# A nanobody against a C-type lectin domain-containing protein from Calyptratae

Target: MAGSLFNFKWVVILLAIIKVTKGTPHDKWQKVDEAGKIFIEQEQKFTWFEANNECAVRNMTLIAVDTFEKNQVIDSLLRKKFHVSPNLWIGGSDLDQEGKFIWTSTGKMFDFTNWQHQQPDNSKNEGHCVHYRINSDFEWNNAPCWRKMGFICEEN

Starting nanobody (both chains are numbered sequentially): QVQLVESGGGLVQAGGSLRLSCAASGFWDNVKIMHWYRQAPGKEREWVAAIVDPSGLTHYADSVKGRFTISRDNAKNTVYLQMNSLKPEDTAVYYCNVLPRLEGGGLKNYWGQGTQVTVSA

In silico complex, binder last:
Amino acid sequence: MAGSLFNFKWVVILLAIIKVTKGTPHDKWQKVDEAGKIFIEQEQKFTWFEANNECAVRNMTLIAVDTFEKNQVIDSLLRKKFHVSPNLWIGGSDLDQEGKFIWTSTGKMFDFTNWQHQQPDNSKNEGHCVHYRINSDFEWNNAPCWRKMGFICEEN
Amino acid sequence: QVQLVESGGGLVQAGGSLRLSCAASGFWDNVKIMHWYRQAPGKEREWVAAIVDPSGLTHYADSVKGRFTISRDNAKNTVYLQMNSLKPEDTAVYYCNVLPRLEGGGLKNYWGQGTQVTVSA
């Protein structure tokens, strides 16, 4: 029993160190099977508008997670890279018309969604841009487009 | 395809005003979001304002809210940035930016060459 308690404390410290280490920057480029390349920027320095431009200079676009199957692939990728969901902009917004979310790259209205419970809300009529939400179960939230987050791009 | 020309920059005293213009030539119909960015000496380029068509919704960086107004004139294919109550920290090269949707999907990034704004104390 005493050896187990000592080992448990040391294991808890090691696990905390491992989480911090795995939370450090990874290679930003990821290959996704037939879907092509994914680019992930985890630094929280970009508005949704800036993120669009960061993708565009790489000949990419903010990702459209528009099917259940695509969501499963991206979800698996993100869970392998991050133990805790980060804030990452994706390519959805209702900037064109309040309450009507579209994927910017295709112009298609949202059909498949992965909203965090009780989202999207319109509490201040400012949440127009879609992101993976920090400390969620890799789910989406809508937020003011001027907030600074990371982002995820996909090939055109 | 799309070419952007900024104008209206110049030297102005603090508290003054300037109006920047960004005239677009080429195909305008696919341009849904238009932006102004700026880059101060020794700093990274930063987003300033956006306007969305057709809703007309506008968005601003915190540093310019209440002082700057973005607008567009579709008949002239032109975007404007009205800058009031200018401060020395607004000194920068200002860039117009658009991201039209390509026919096959995806976005194409277009930038103007920029116009210098200098605000003296």

Every structure and every effect on binding here is a computed prediction, not a measurement.

## CDR2 and CDR3 beside the target's loops

Claim: the nanobody mutant D53->Y + L57->T + R101->Y and the incumbent (the best design so far, here the starting one) bind about equally. True or false?

Prediction: False; the mutant binds far worse. In CDR2, D53 grazes target D96 and L57 rests on target L95. In CDR3, R101 hydrogen-bonds to the backbone of target T104 and lies against S105 and T106. The mutant finds no reliable pose, and the three mutations cannot be judged separately.

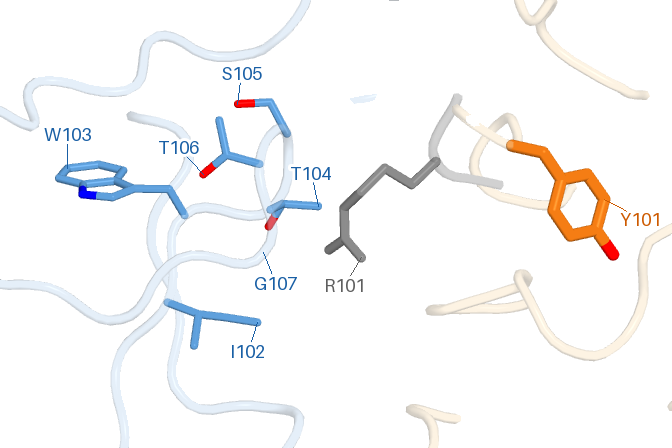
R101->Y laid onto the incumbent's pose near target T104, S105 and T106, with the old side chain gray, the new one orange and target residues blue. The close-ups each come from a single predicted structure, whose polar contacts are dashed; the description keeps to bonds found in a majority of the models.

Is R101->M alone an upgrade?

Prediction: No, a large downgrade, with no dependable binding position. Methionine is long and flexible like arginine but lacks its charged, hydrogen-donating tip. The bond to the backbone of target T104 is therefore probably an anchor that greasy contact cannot replace.

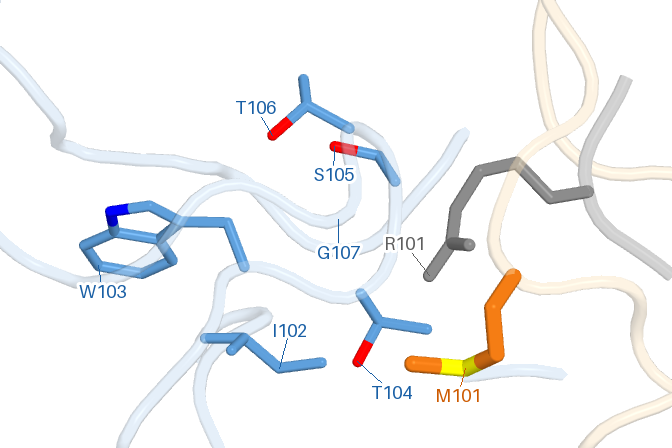
R101->M laid onto the incumbent's pose beside target T104, S105 and T106.

Say whether A50->I + L57->A + L107->T raises binding.

Prediction: It doesn't; it lowers it sharply, and the docking becomes uncertain. CDR2's A50 sits against F49 on a target helix, where isoleucine may be too bulky. Shortening L57 and CDR3's L107 could also thin the packing on target L95 and T104. Any of these might be responsible.

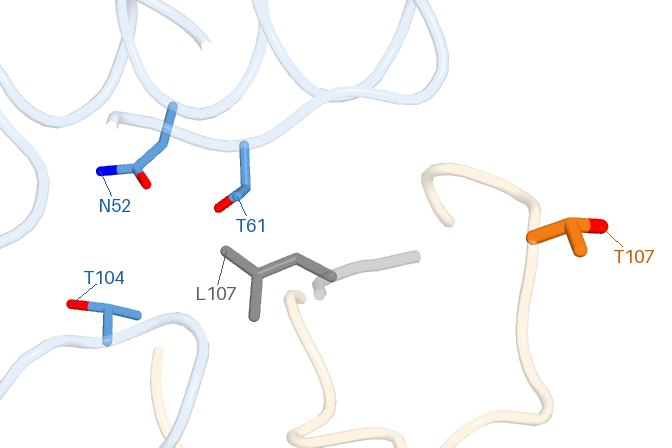
L107->T laid onto the incumbent's pose near target N52, T61 and T104.

## CDR1 and CDR3 around the target's helix

Is N30->S + I33->F + N109->A predicted to strengthen or weaken binding?

Prediction: Strengthen it, and this mutant becomes the incumbent. In CDR1, position 30 has no lasting contact either way, while position 33 trades isoleucine on target W48 for phenylalanine on target L95, a good hydrophobic partner for a ring. In CDR3, A109 only brushes target N53 and A56, giving up a hydrogen bond to N53, but the nanobody's L99 now packs there. The new packing may outweigh the lost bond, though no single mutation can take the credit.

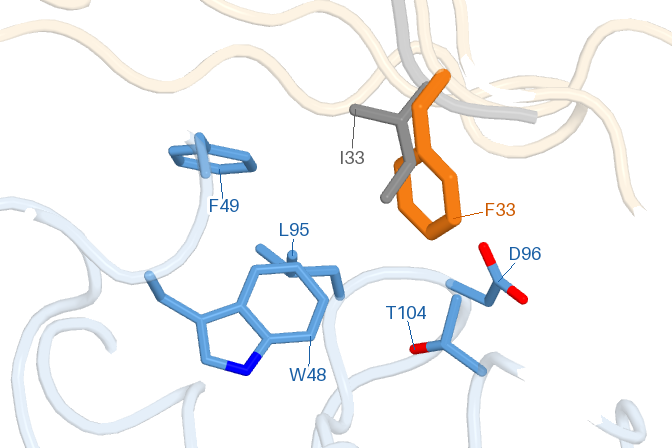
I33->F among target W48, F49, L95, D96 and T104.

Rate G105->E: helps, hurts, or neutral?

Prediction: Hurts badly, leaving no trustworthy pose. This CDR3 glycine only skims target S105, so its contacts do not explain the drop. Adding a charged side chain may disturb the loop in this particular sequence.

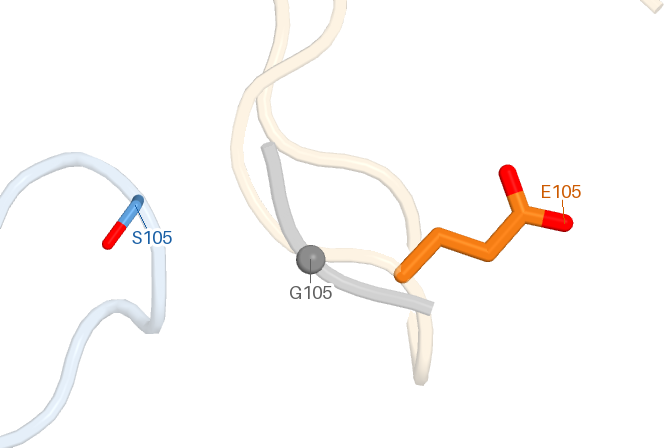
G105->E next to target S105.

Is H35->Q + N97->R + L107->D likely to be harmful to binding?

Prediction: Yes, likely very harmful, and the complex is no longer well defined. CDR1's H35 loses the ring it lays on target F49. CDR3's N97, hydrogen-bonded to target N53, becomes much longer, and L107 puts a charge where it packed on target T104. Each is a plausible cause.

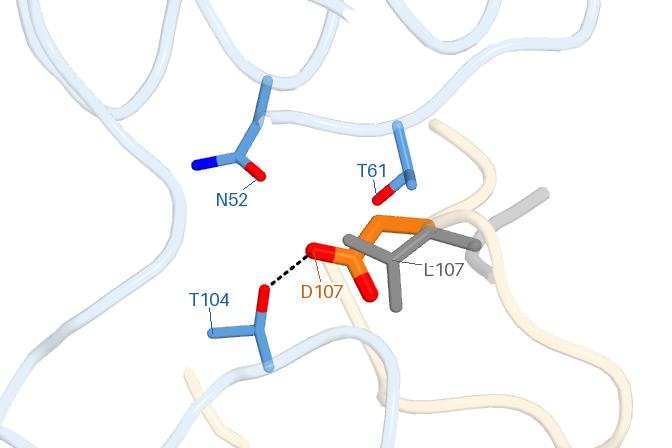
L107->D near target N52, T61 and T104.

Claim: the D53->G + N97->R + L99->I + R101->Q mutant and the incumbent bind about equally. True or false?

Prediction: False; it binds far worse and has no settled placement. D53 contributes little contact, but the other three positions hold CDR3 to the target: N97 bonds to N53, L99 packs on N52 and N53, and R101 bonds to T104. Glutamine can donate hydrogen bonds but may lack arginine's reach, although it is not tested alone.

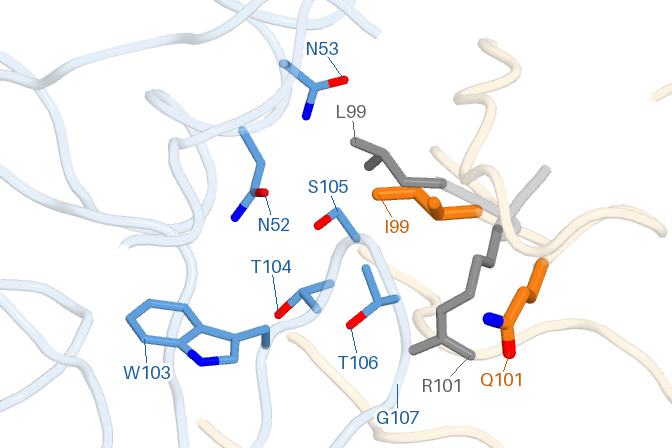
R101->Q and L99->I laid onto the incumbent's pose by target N52, N53 and T104 to G107.

## Loop residues facing target D96 and T104

Is H35->W + D53->K + S55->G + R101->K an upgrade?

Prediction: No, a steep downgrade without a credible pose. Tryptophan may crowd target F49, and glycine removes the CDR2 serine that bonds to the backbone of target D96. Position 53, at the edge of D96, reverses its charge. Lysine keeps R101's charge but not its flat, branched tip. Their separate effects are unknown.

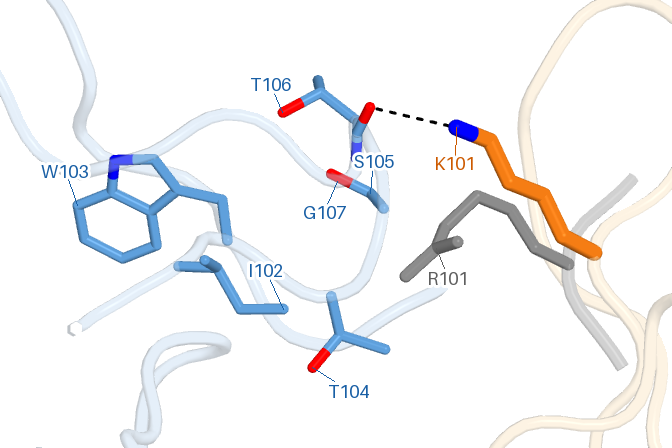
R101->K beside target T104, S105 and T106.

Say whether K32->V raises binding.

Prediction: It doesn't; it lowers it. CDR1's K32 has no regular partner, and valine only just reaches target T104. The neighboring F33 leaves target L95 for N52 and T104, while L99 loses target N53. The cost seems to come from this rearrangement, which undoes two contacts gained earlier.

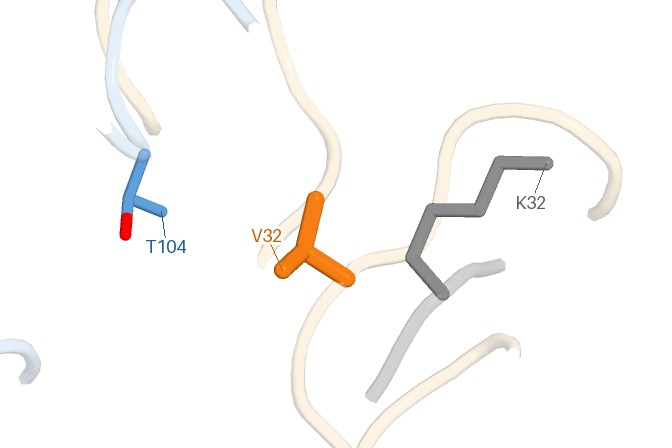
K32->V near target T104.

Is S55->T + R101->Y + G106->R predicted to strengthen or weaken binding?

Prediction: Weaken it greatly, with no clear docking. Threonine keeps S55's hydroxyl but adds bulk by target D96. CDR3's G106 forms a backbone-to-backbone hydrogen bond with target S105, a close approach that arginine might obstruct. Losing R101's bond to target T104 could be enough by itself.

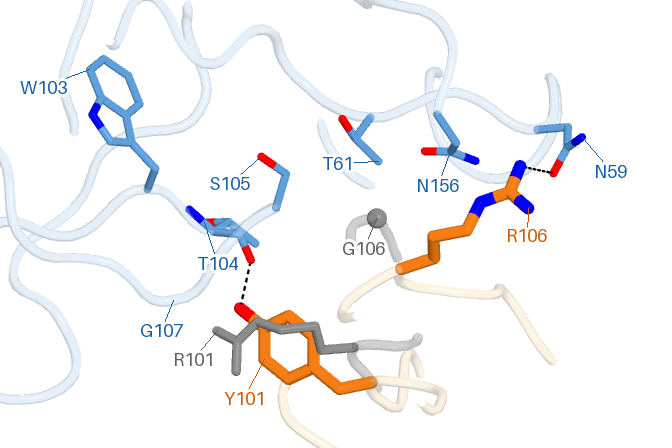
R101->Y and G106->R near target T61, T104, S105 and N156.

Rate E103->P: helps, hurts, or neutral?

Prediction: Neutral, so the incumbent stays. Neither residue keeps up any contact with the target. This point in CDR3 apparently tolerates both a lost charge and a stiffer backbone.

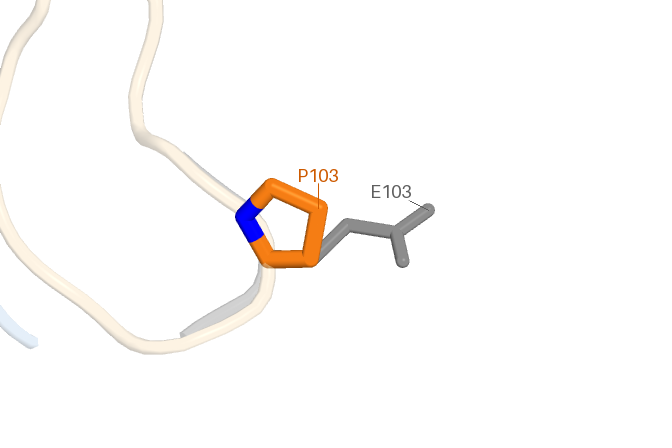
E103->P, with no target residue close enough to draw.

Is S55->L + L57->Y + L99->D likely to be harmful to binding?

Prediction: Yes, likely severely harmful, and no pose is convincing. Leucine cannot make S55's hydrogen bond to the backbone of target D96, and L57, now only lightly touching target L95 and D96, grows larger. Aspartate puts a charge where L99 packs on target N52 and N53. The mutant does not show which matters most.

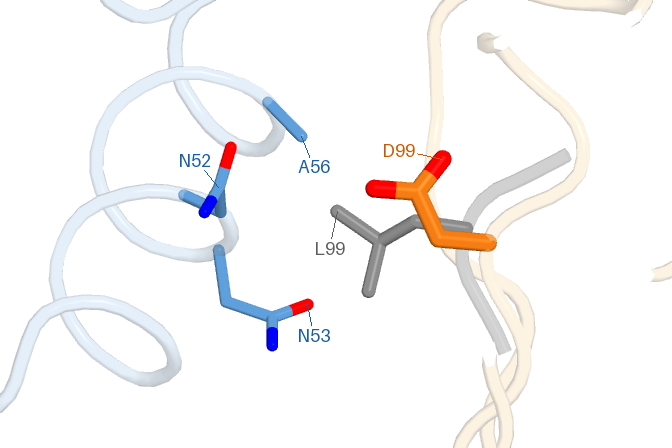
L99->D laid onto the incumbent's pose by target N52, N53 and A56.

Claim: the K32->V + D53->S + P54->K + G105->E mutant and the incumbent bind about equally. True or false?

Prediction: False; it binds better and takes over as incumbent. CDR2's position 54, previously without a steady partner, now lays a lysine on target D96. Removing the acidic D53 next door may also suit that negative residue. E105 makes a backbone hydrogen bond to target N156, V32 grazes target T104, and F33 adds target F49 and T104. These gains come despite two lost backbone bonds, from the nanobody's W47 to target E50 and its G106 to target S105.

K32->V and G105->E were each predicted to hurt alone, so their effects appear to depend on the surrounding sequence.

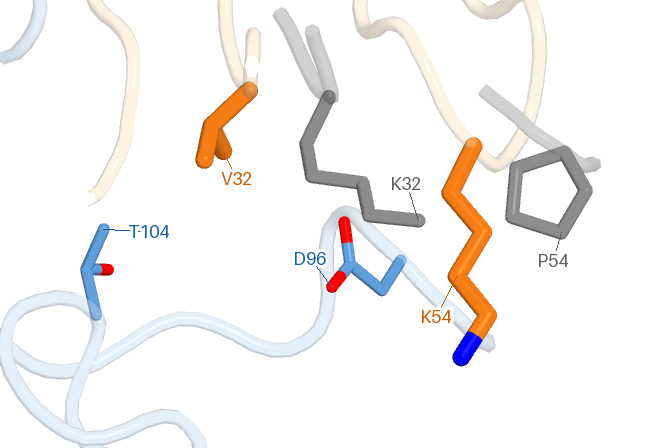
P54->K and K32->V with target D96 and T104.

Is S55->Y an upgrade?

Prediction: No, a major downgrade that leaves the binding position unresolved. In this incumbent, S55 bonds to the backbone of target L95 and nestles against D96. Tyrosine carries its hydroxyl beyond a large ring, so it probably neither fits the space nor makes the bond.

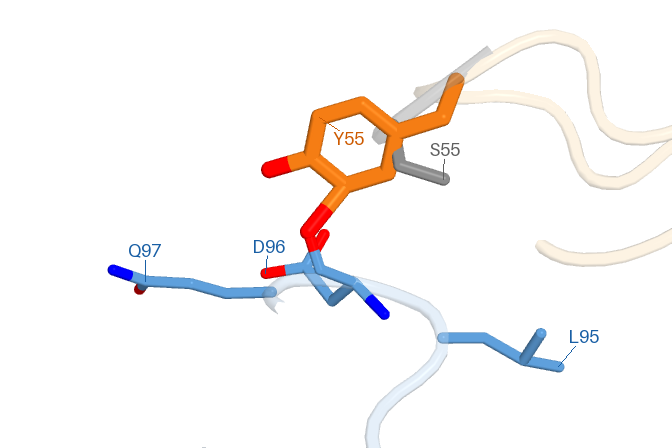
S55->Y beside target L95, D96 and Q97.

## Along CDR3

Say whether P100->E raises binding.

Prediction: It does, making this the new incumbent. Neither proline nor glutamate holds a contact with the target. Elsewhere, framework W47 regains its backbone bond to target E50, and L99 lets go of target N53. The benefit looks indirect, perhaps because a freer CDR3 backbone lets the nanobody seat differently.

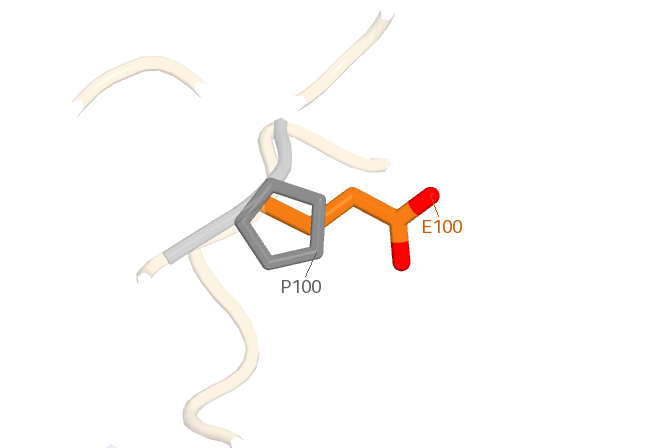
P100->E, with no target residue within drawing range.

Is L107->F predicted to strengthen or weaken binding?

Prediction: Weaken it substantially. Phenylalanine keeps leucine's contact with target T104 and adds S105. However, F33 loses target T104 and framework W111 loses target N53. The larger ring may wedge other parts of the interface apart.

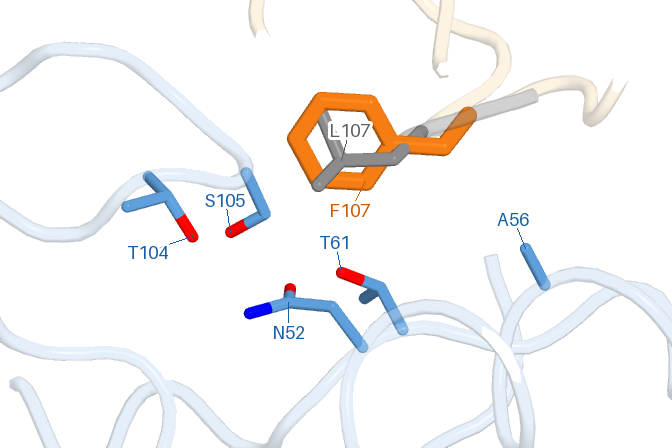
L107->F among target N52, A56, T61, T104 and S105.

Rate L107->D: helps, hurts, or neutral?

Prediction: Hurts a great deal. Aspartate replaces leucine's packing with hydrogen bonds to target N52 and T104. R101 shifts toward target T104 and off S105, and F33 again loses T104. The new bonds probably cannot repay the cost of stripping water from a charge. Together with the phenylalanine result, this suggests a site suited to a medium-sized hydrophobic residue.

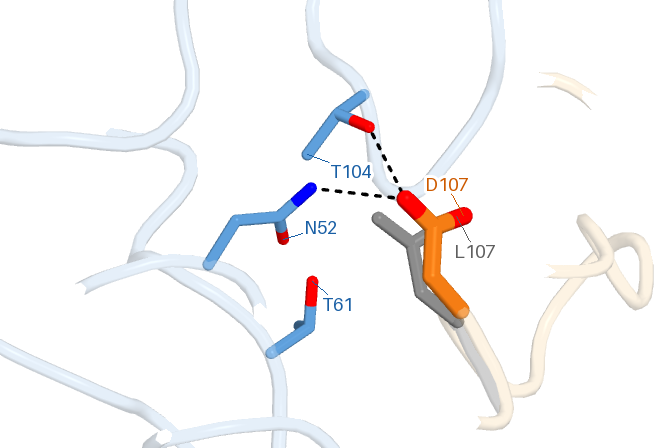
L107->D with target N52, T61 and T104.

Is H35->T + K54->S + G106->N likely to be harmful to binding?

Prediction: Yes, likely very harmful. T35 hardly reaches target F49, where histidine packed. S54 hydrogen-bonds to target D96 but gives up lysine's positive charge. N106 presses on target N156, which glycine only brushed. The nanobody's H59, E105 and L107 also gain contacts, with target L95, T106 and T61 respectively. Weaker cover of F49 or the lost charge pairing may outweigh all of these, but neither is isolated.

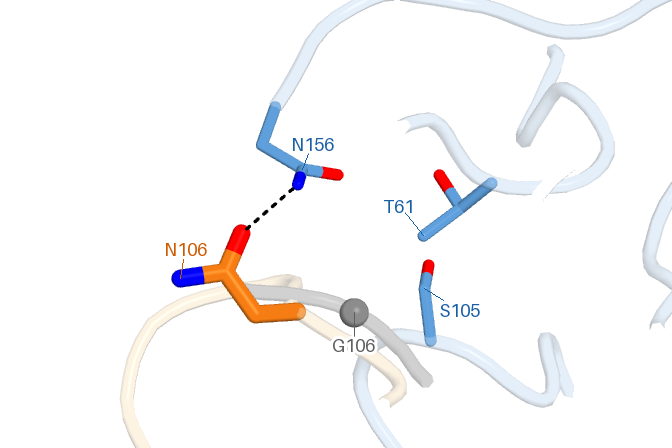
G106->N near target T61, S105 and N156.

## The whole interface

The best design carries N30->S + K32->V + I33->F + D53->S + P54->K + P100->E + G105->E + N109->A. It is predicted to bind far better than the start, with a confidently modelled interface.

Final nanobody: QVQLVESGGGLVQAGGSLRLSCAASGFWDSVVFMHWYRQAPGKEREWVAAIVSKSGLTHYADSVKGRFTISRDNAKNTVYLQMNSLKPEDTAVYYCNVLERLEGEGLKAYWGQGTQVTVSA

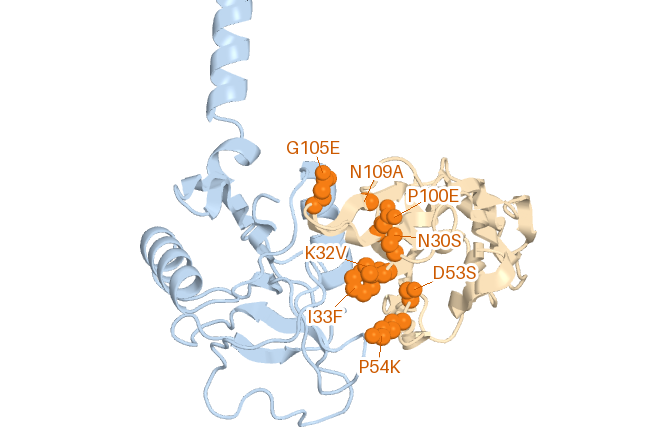
The final complex, with the target pale blue, the nanobody pale orange and the side chains that differ from the start as orange spheres.

What does this target want from a binder?

On the target's helix, the predictions favor rings around F49, supplied by the nanobody's F33, H35, W47 and H59, with a small A50 alongside. F33 also bridges to target W48, L95 and T104. Target N53 takes hydrogen bonds from Y37 and N97 and packs against W111, while L99 covers target N52. Framework E44 adds a salt bridge to target K45. Most of these roles rest on modelled contacts or combined mutations.

Single mutations give firmer evidence at three binder positions. The predictions favor arginine at 101, bonding to the backbone of target T104, and leucine at 107, packing on that same threonine. They also favor a small serine at 55 against the target's L95 and D96 loop. Lysine at 54 plausibly complements D96, and glutamate beats proline at 100 without a steady contact of its own.

The changes to avoid are removing arginine's polar tip at 101, adding a bulky ring at 55 or 107, and placing an acid at 107. Extra contacts are a poor guide here, since several mutants gain them and are still predicted to bind worse.